Designing a nanobody against ribosomal protein uS9

The target is the bacterial small ribosomal subunit protein uS9.

Target sequence: MADRIYATGRRKESTARVWITPGTGEVSINGRNLEEYFDRETLRMQAMMPFDVTDTRGQFDVYATIAGGGIAGQAGALRHGIARALSDFDTDKMRPKLKAAGFLTRDPRMVERKKYGKHKARKSTQFSKR

Starting nanobody, numbered sequentially along its chain: EVQLLESGGGEVQPGGSLRLSCAASGFSIRFVEISWYRQAPGKQREWVSTITYRGDTDYAESVKGRFTISRDNAKNTLYLQMSSLRAEDTAVYYCATKLWHFTKRNPHLSDYWGQGTLVTVKP

The predicted pose of the binder on its target:
Amino acid sequence: MADRIYATGRRKESTARVWITPGTGEVSINGRNLEEYFDRETLRMQAMMPFDVTDTRGQFDVYATIAGGGIAGQAGALRHGIARALSDFDTDKMRPKLKAAGFLTRDPRMVERKKYGKHKARKSTQFSKR
Amino acid sequence: EVQLLESGGGEVQPGGSLRLSCAASGFSIRFVEISWYRQAPGKQREWVSTITYRGDTDYAESVKGRFTISRDNAKNTLYLQMSSLRAEDTAVYYCATKLWHFTKRNPHLSDYWGQGTLVTVKP
Repeated sequence: MADRIYATGRRKESTARVWITPGTGEVSINGRNLEEYFDRETLRMQAMMPFDVTDTRGQFDVYATIAGGGIAGQAGALRHGIARALSDFDTDKMRPKLKAAGFLTRDPRMVERKKYGKHKARKSTQFSKR
Repeated sequence: EVQLLESGGGEVQPGGSLRLSCAASGFSIRFVEISWYRQAPGKQREWVSTITYRGDTDYAESVKGRFTISRDNAKNTLYLQMSSLRAEDTAVYYCATKLWHFTKRNPHLSDYWGQGTLVTVKP
């Protein structure tokens, strides 16, 4: 078995299961490429930020499965999972940069807000892209 | 496209030195484990040396102390510095690595080998 690092990421109700390996920068999310899965550039950039802060863009392939939450939460979950996988890949050189950027901690806002069924939960009908 | 391209082989006298190069393209060698192998005429291919992404090196007992593996991440090139060469070091030398591919079908691990470079140590 070659060097494949597994980690999970979480954001709000979203969970990402992430595998990384040294490669050519290819990304597969739920069987789709990065541009197919996240159709907004800002989400793609957010998800891939861990590679930017570690100066490793284009040097790893990513395979991920993501479930739950909305598309923005899923981008955050993926970012968190990639950051944890990179930190595990090279703790000494990567973890300090990822920690300083805040990518290794789960955003606690979901835990605080999702305590009970929020009845007035407004589903924004303006954004139906999923 | 992933490619590995060896160079630097040639003829040398016993006790001589050569430096082999393995130029990688289509991926970065910075984060992979990559190795040298050799195959003498009529023999099975044998492992020579490995460098991990962290820079840890390991060597076959037959070459310890005489061969040094290294890499230059900026040039994306792996090296094998060979010294105190002996007749039994005569072989075709290959660099090799393994890479995962997350394709549409299934993730799979592929072996990549260079074409080889011949080193001949004269008797």

All structures and binding effects here are computed predictions, with no experimental measurement behind them.

1. Problem: What does S28→K, in the binder's CDR1, do to the starting design? Solution: Predicted binding is weaker. A small hydroxyl side chain gives way to a long, positive one, but neither design can be placed reliably on the target, so contacts offer no explanation. The starting design remains the baseline, the best design so far.

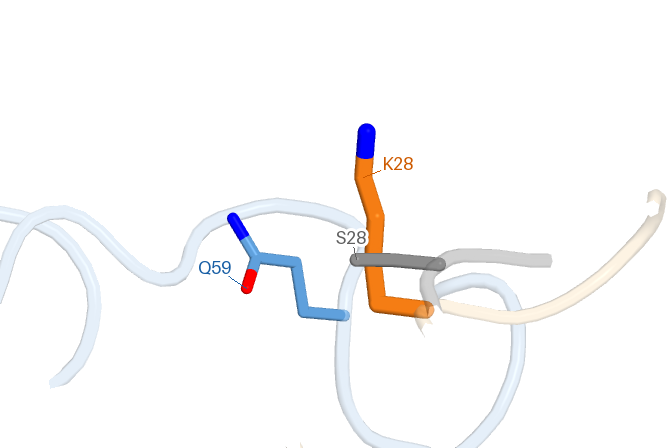
S28→K beside target Q59, with the old side chain gray, the new one orange and target residues blue. Throughout, dashed lines are the polar contacts of just the one model drawn; the description keeps to bonds found in a majority of the models.

2. Problem: How does R30→S/Y53→D, spanning CDR1 and CDR2, fare? Solution: The mutant is predicted to bind more weakly. It loses a positive charge and an aromatic ring while gaining a negative charge. Its placement is uncertain, and the effects of the two replacements cannot be separated. Neither is kept.

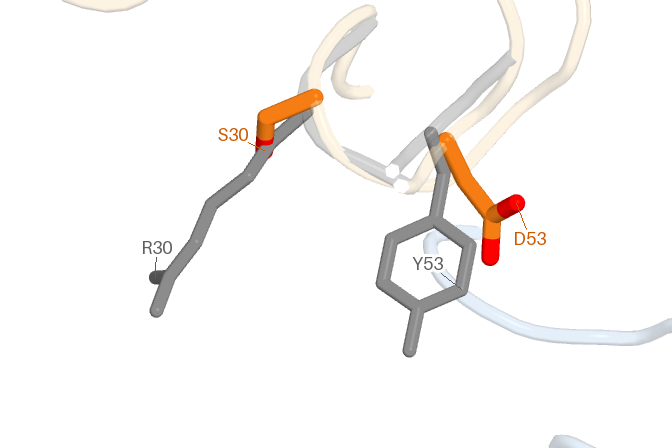
R30→S/Y53→D, with the old binder laid onto the new pose and no target residue near enough to draw.

3. Problem: What about R30→G on its own? Solution: Predicted binding weakens, and the baseline stands. Glycine removes the side chain and allows more backbone freedom, but without a dependable model of the complex we cannot say whether either matters.

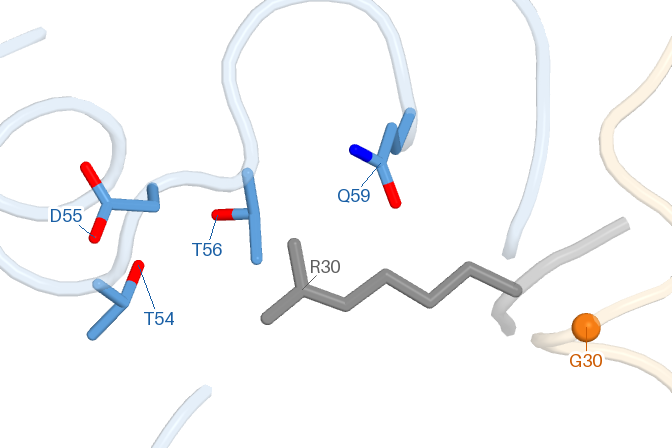
R30→G with target T54, D55, T56 and Q59.

4. Problem: What follows from F31→Q in CDR1? Solution: The prediction is weaker binding, so F31 stays. A polar amide replaces a hydrophobic ring, though the binding geometry is again too uncertain to identify a lost contact.

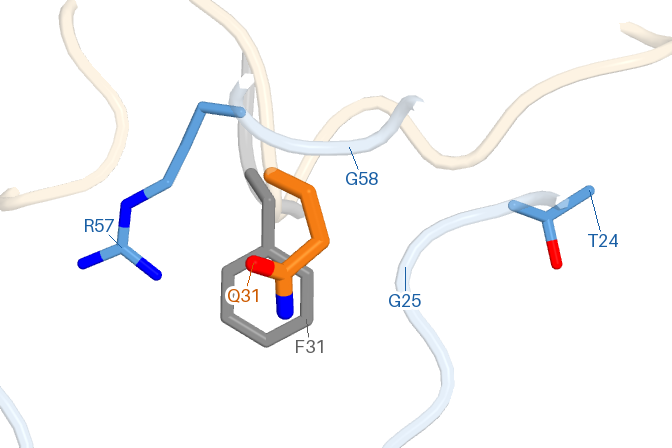
F31→Q with target T24, G25, R57 and G58, the old binder laid onto the new pose.

5. Problem: How does Y53→R in CDR2 compare with the baseline? Solution: Predicted binding is far stronger, and the binder now has a well-defined position on the target. R53 forms a salt bridge with target D3, hydrogen-bonds to the backbone of target F89 and rests against that residue. Arginine seems suited to this spot because its positive tip can serve both a carboxylate and a backbone carbonyl, while its long stem offers packing surface. This mutant becomes the baseline.

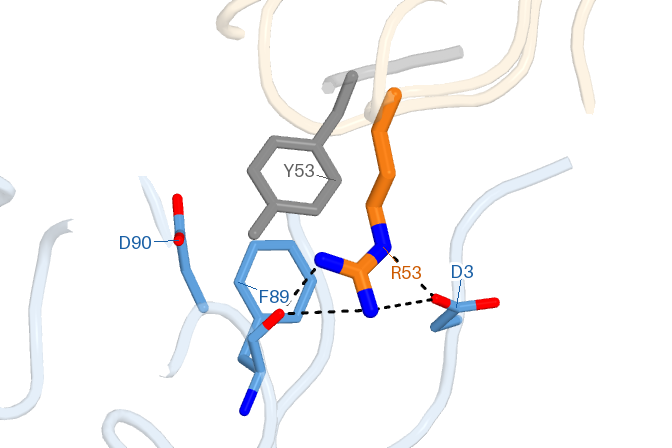
Y53→R with target D3, F89 and D90.

6. Problem: What happens with W100→I in CDR3? Solution: Binding is predicted to be much weaker. In the baseline, W100 lies against target R4 and T21; with isoleucine, the complex is no longer modelled reliably. A short, branched side chain probably cannot stand in for the broad indole face on this surface. W100 is retained.

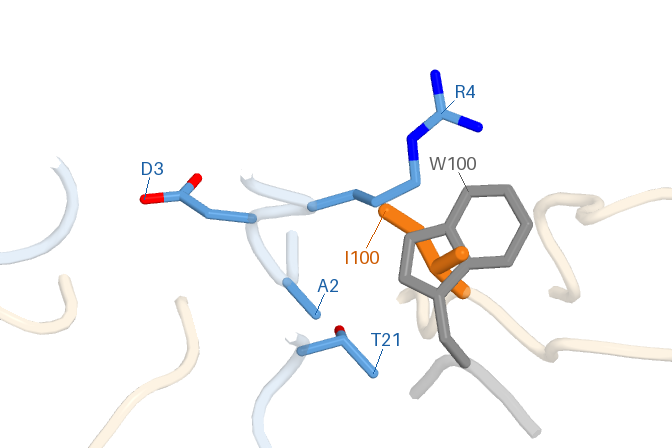
W100→I with target A2, D3, R4 and T21.

7. Problem: What is the effect of E33→W in CDR1? Solution: Predicted binding weakens sharply. E33 nestles against target M1, and their backbones share a hydrogen bond, whereas the mutant has no trustworthy placement. A bulky ring may crowd the target's N-terminus where the main chains need to approach closely. The baseline is unchanged.

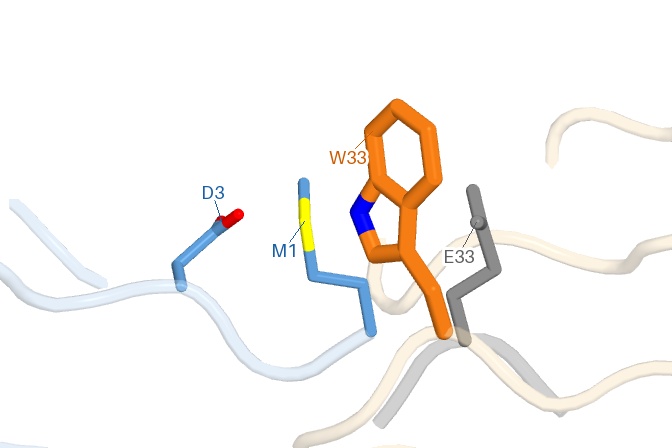
E33→W with target M1 and D3.

8. Problem: And V32→Y, one position earlier? Solution: This mutant also has far weaker predicted binding and is set aside. V32 fits against target A2 and P22, a good nonpolar match for valine. With tyrosine the binder's position becomes uncertain, which suggests too little room for a large ring with a polar tip.

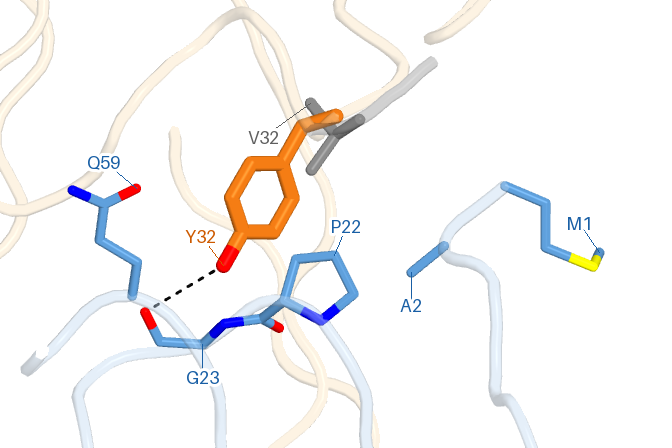
V32→Y with target M1, A2, P22, G23 and Q59.

9. Problem: What does S28→N bring? Solution: Predicted binding is essentially unchanged. Serine and asparagine, both small and polar, each hydrogen-bond to target Q59. Elsewhere, binder W100 gains a hydrogen bond to the backbone of target A2, with no evident net benefit. The baseline keeps S28.

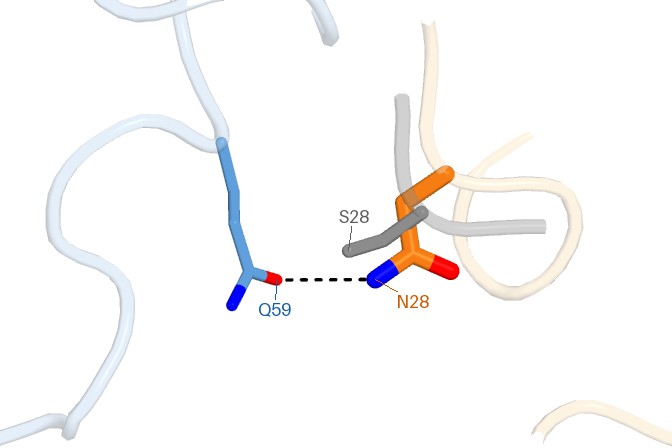
S28→N with target Q59.

10. Problem: How does the design respond to T97→P/K104→E in CDR3? Solution: It is predicted to bind far more weakly, and its placement becomes unreliable. T97 hydrogen-bonds to the backbone of target M1, while K104 only grazes target G31. Proline has neither a hydroxyl nor a backbone NH and may distort the base of the loop. That is a plausible cause, but the charge reversal could also contribute. Both replacements are dropped.

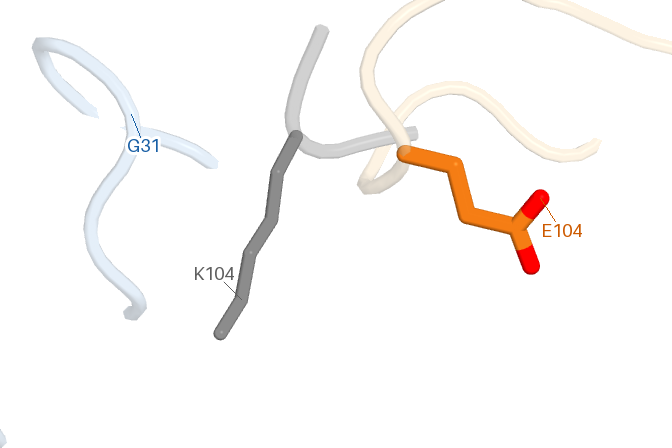
K104→E with target G31.

11. Problem: What does W100→Q do? Solution: Predicted binding is weaker than the baseline's. Glutamine still touches target T21 but gives up target R4. Binder V32 also loses contact with target A2, and binder E33 loses its packing and backbone hydrogen bond with target M1. New packing between binder S28 and target Q59 apparently does not compensate, and tryptophan stays.

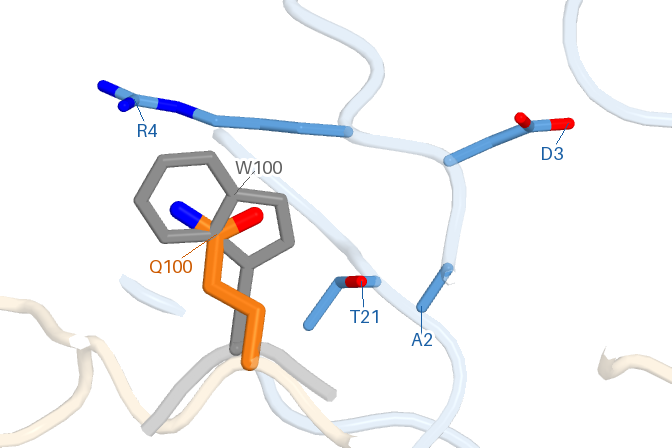
W100→Q with target A2, D3, R4 and T21.

12. Problem: How does W100→M compare with the baseline? Solution: Weaker binding is predicted, so the mutant is discarded. Methionine preserves the packing against target R4 and T21, yet binder V32 no longer touches target A2. The backbone hydrogen bonds from binder E33 to target M1 and from binder K98 to target A2 also disappear. Together, the replacements at position 100 suggest that the large, rigid indole helps hold the target's N-terminus against the neighboring binder residues.

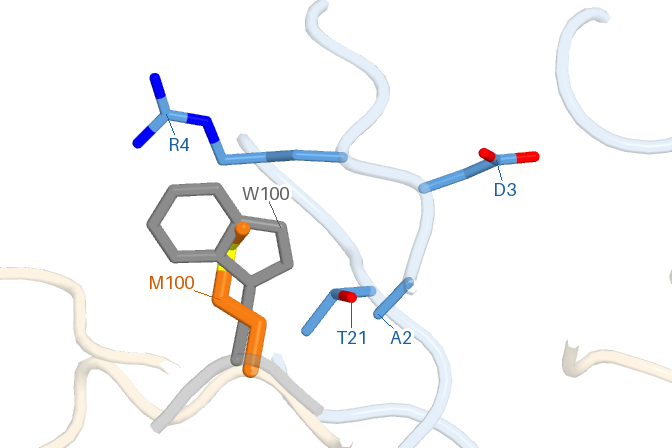
W100→M with target A2, D3, R4 and T21.

13. Problem: What comes of P107→W in CDR3? Solution: Predicted binding becomes much stronger. Proline merely brushes target R4, whereas tryptophan spreads across target R4, W19, T21 and Y63. Its wide ring probably suits the aromatic side chains on these strands and the adjacent arginine. Binder W100 gains a hydrogen bond to the backbone of target A2. Binder F102 gives up its packing against target R4, W19 and I20, so W107 appears to take over part of that surface. It joins R53 in the baseline.

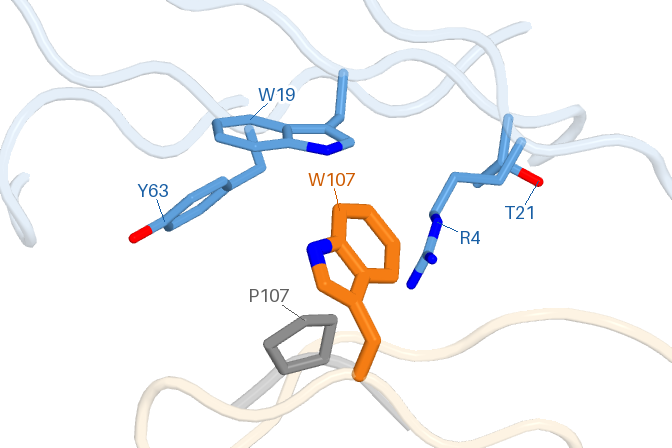
P107→W with target R4, W19, T21 and Y63.

14. Problem: Where does K98→E/F102→L, also in CDR3, lead? Solution: The mutant's predicted binding is far weaker. E98 keeps the backbone hydrogen bond with target A2 but lacks lysine's packing against target M1. L102 touches target Y63, as F102 does, and adds target V27, S28 and D61. Meanwhile binder V32 parts from target A2, and binder T97 loses its hydrogen bond to M1. Binder E33 trades its backbone pairing with M1 for a different hydrogen bond to that residue's backbone. Disturbance around the target's N-terminus may outweigh leucine's added contacts, though neither replacement is tested alone. The baseline holds.

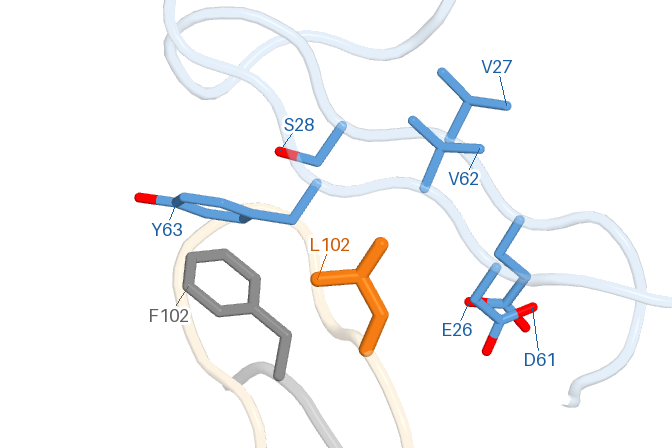
F102→L with target E26, V27, S28, D61, V62 and Y63.

15. Problem: What is the result of S28→A/F31→L in CDR1? Solution: Predicted binding is stronger. Alanine exchanges serine's hydrogen bond to target Q59 for packing against it. Leucine keeps phenylalanine's contacts with target P22, F60 and F89 but sheds those with target Q59 and M94. The contacts alone do not explain the gain. Smaller nonpolar side chains may settle more comfortably here, but the credit belongs to the pair, and both enter the baseline.

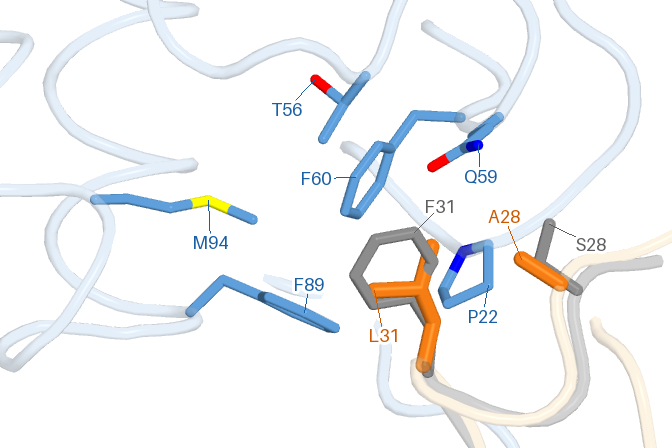
S28→A/F31→L with target P22, T56, Q59, F60, F89 and M94.

The best design overall carries S28→A/F31→L/Y53→R/P107→W. Its interface is modelled with confidence, and its predicted binding is far stronger than that of the starting nanobody.

Final sequence: EVQLLESGGGEVQPGGSLRLSCAASGFAIRLVEISWYRQAPGKQREWVSTITRRGDTDYAESVKGRFTISRDNAKNTLYLQMSSLRAEDTAVYYCATKLWHFTKRNWHLSDYWGQGTLVTVKP

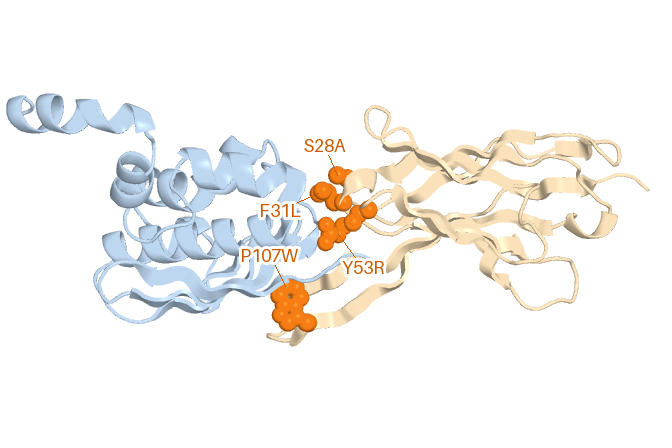
The whole final complex, with the target pale blue, the binder pale orange and the side chains that differ from the start as orange spheres.

What, then, does this target want from a binder? The predictions most clearly favor arginine at binder position 53, reaching target D3 and F89, and tryptophan at 107, covering target R4, W19, T21 and Y63. They also favor keeping tryptophan at 100, against target R4 and T21. In CDR1 they prefer alanine at 28 together with leucine at 31, the latter on the hydrophobic patch of target P22, F60 and F89, while the retained R30 hydrogen-bonds to target Q59.

The favored designs also hold the target's M1 and A2 closely, using a compact V32, the backbones of E33 and K98, and a hydrogen bond from T97. The predictions argue against bulky aromatics at binder positions 32 and 33, smaller side chains at 100, and the pairs T97→P/K104→E and K98→E/F102→L. Each of these either loosens the modelled grip on the target's N-terminus or leaves the whole complex uncertain.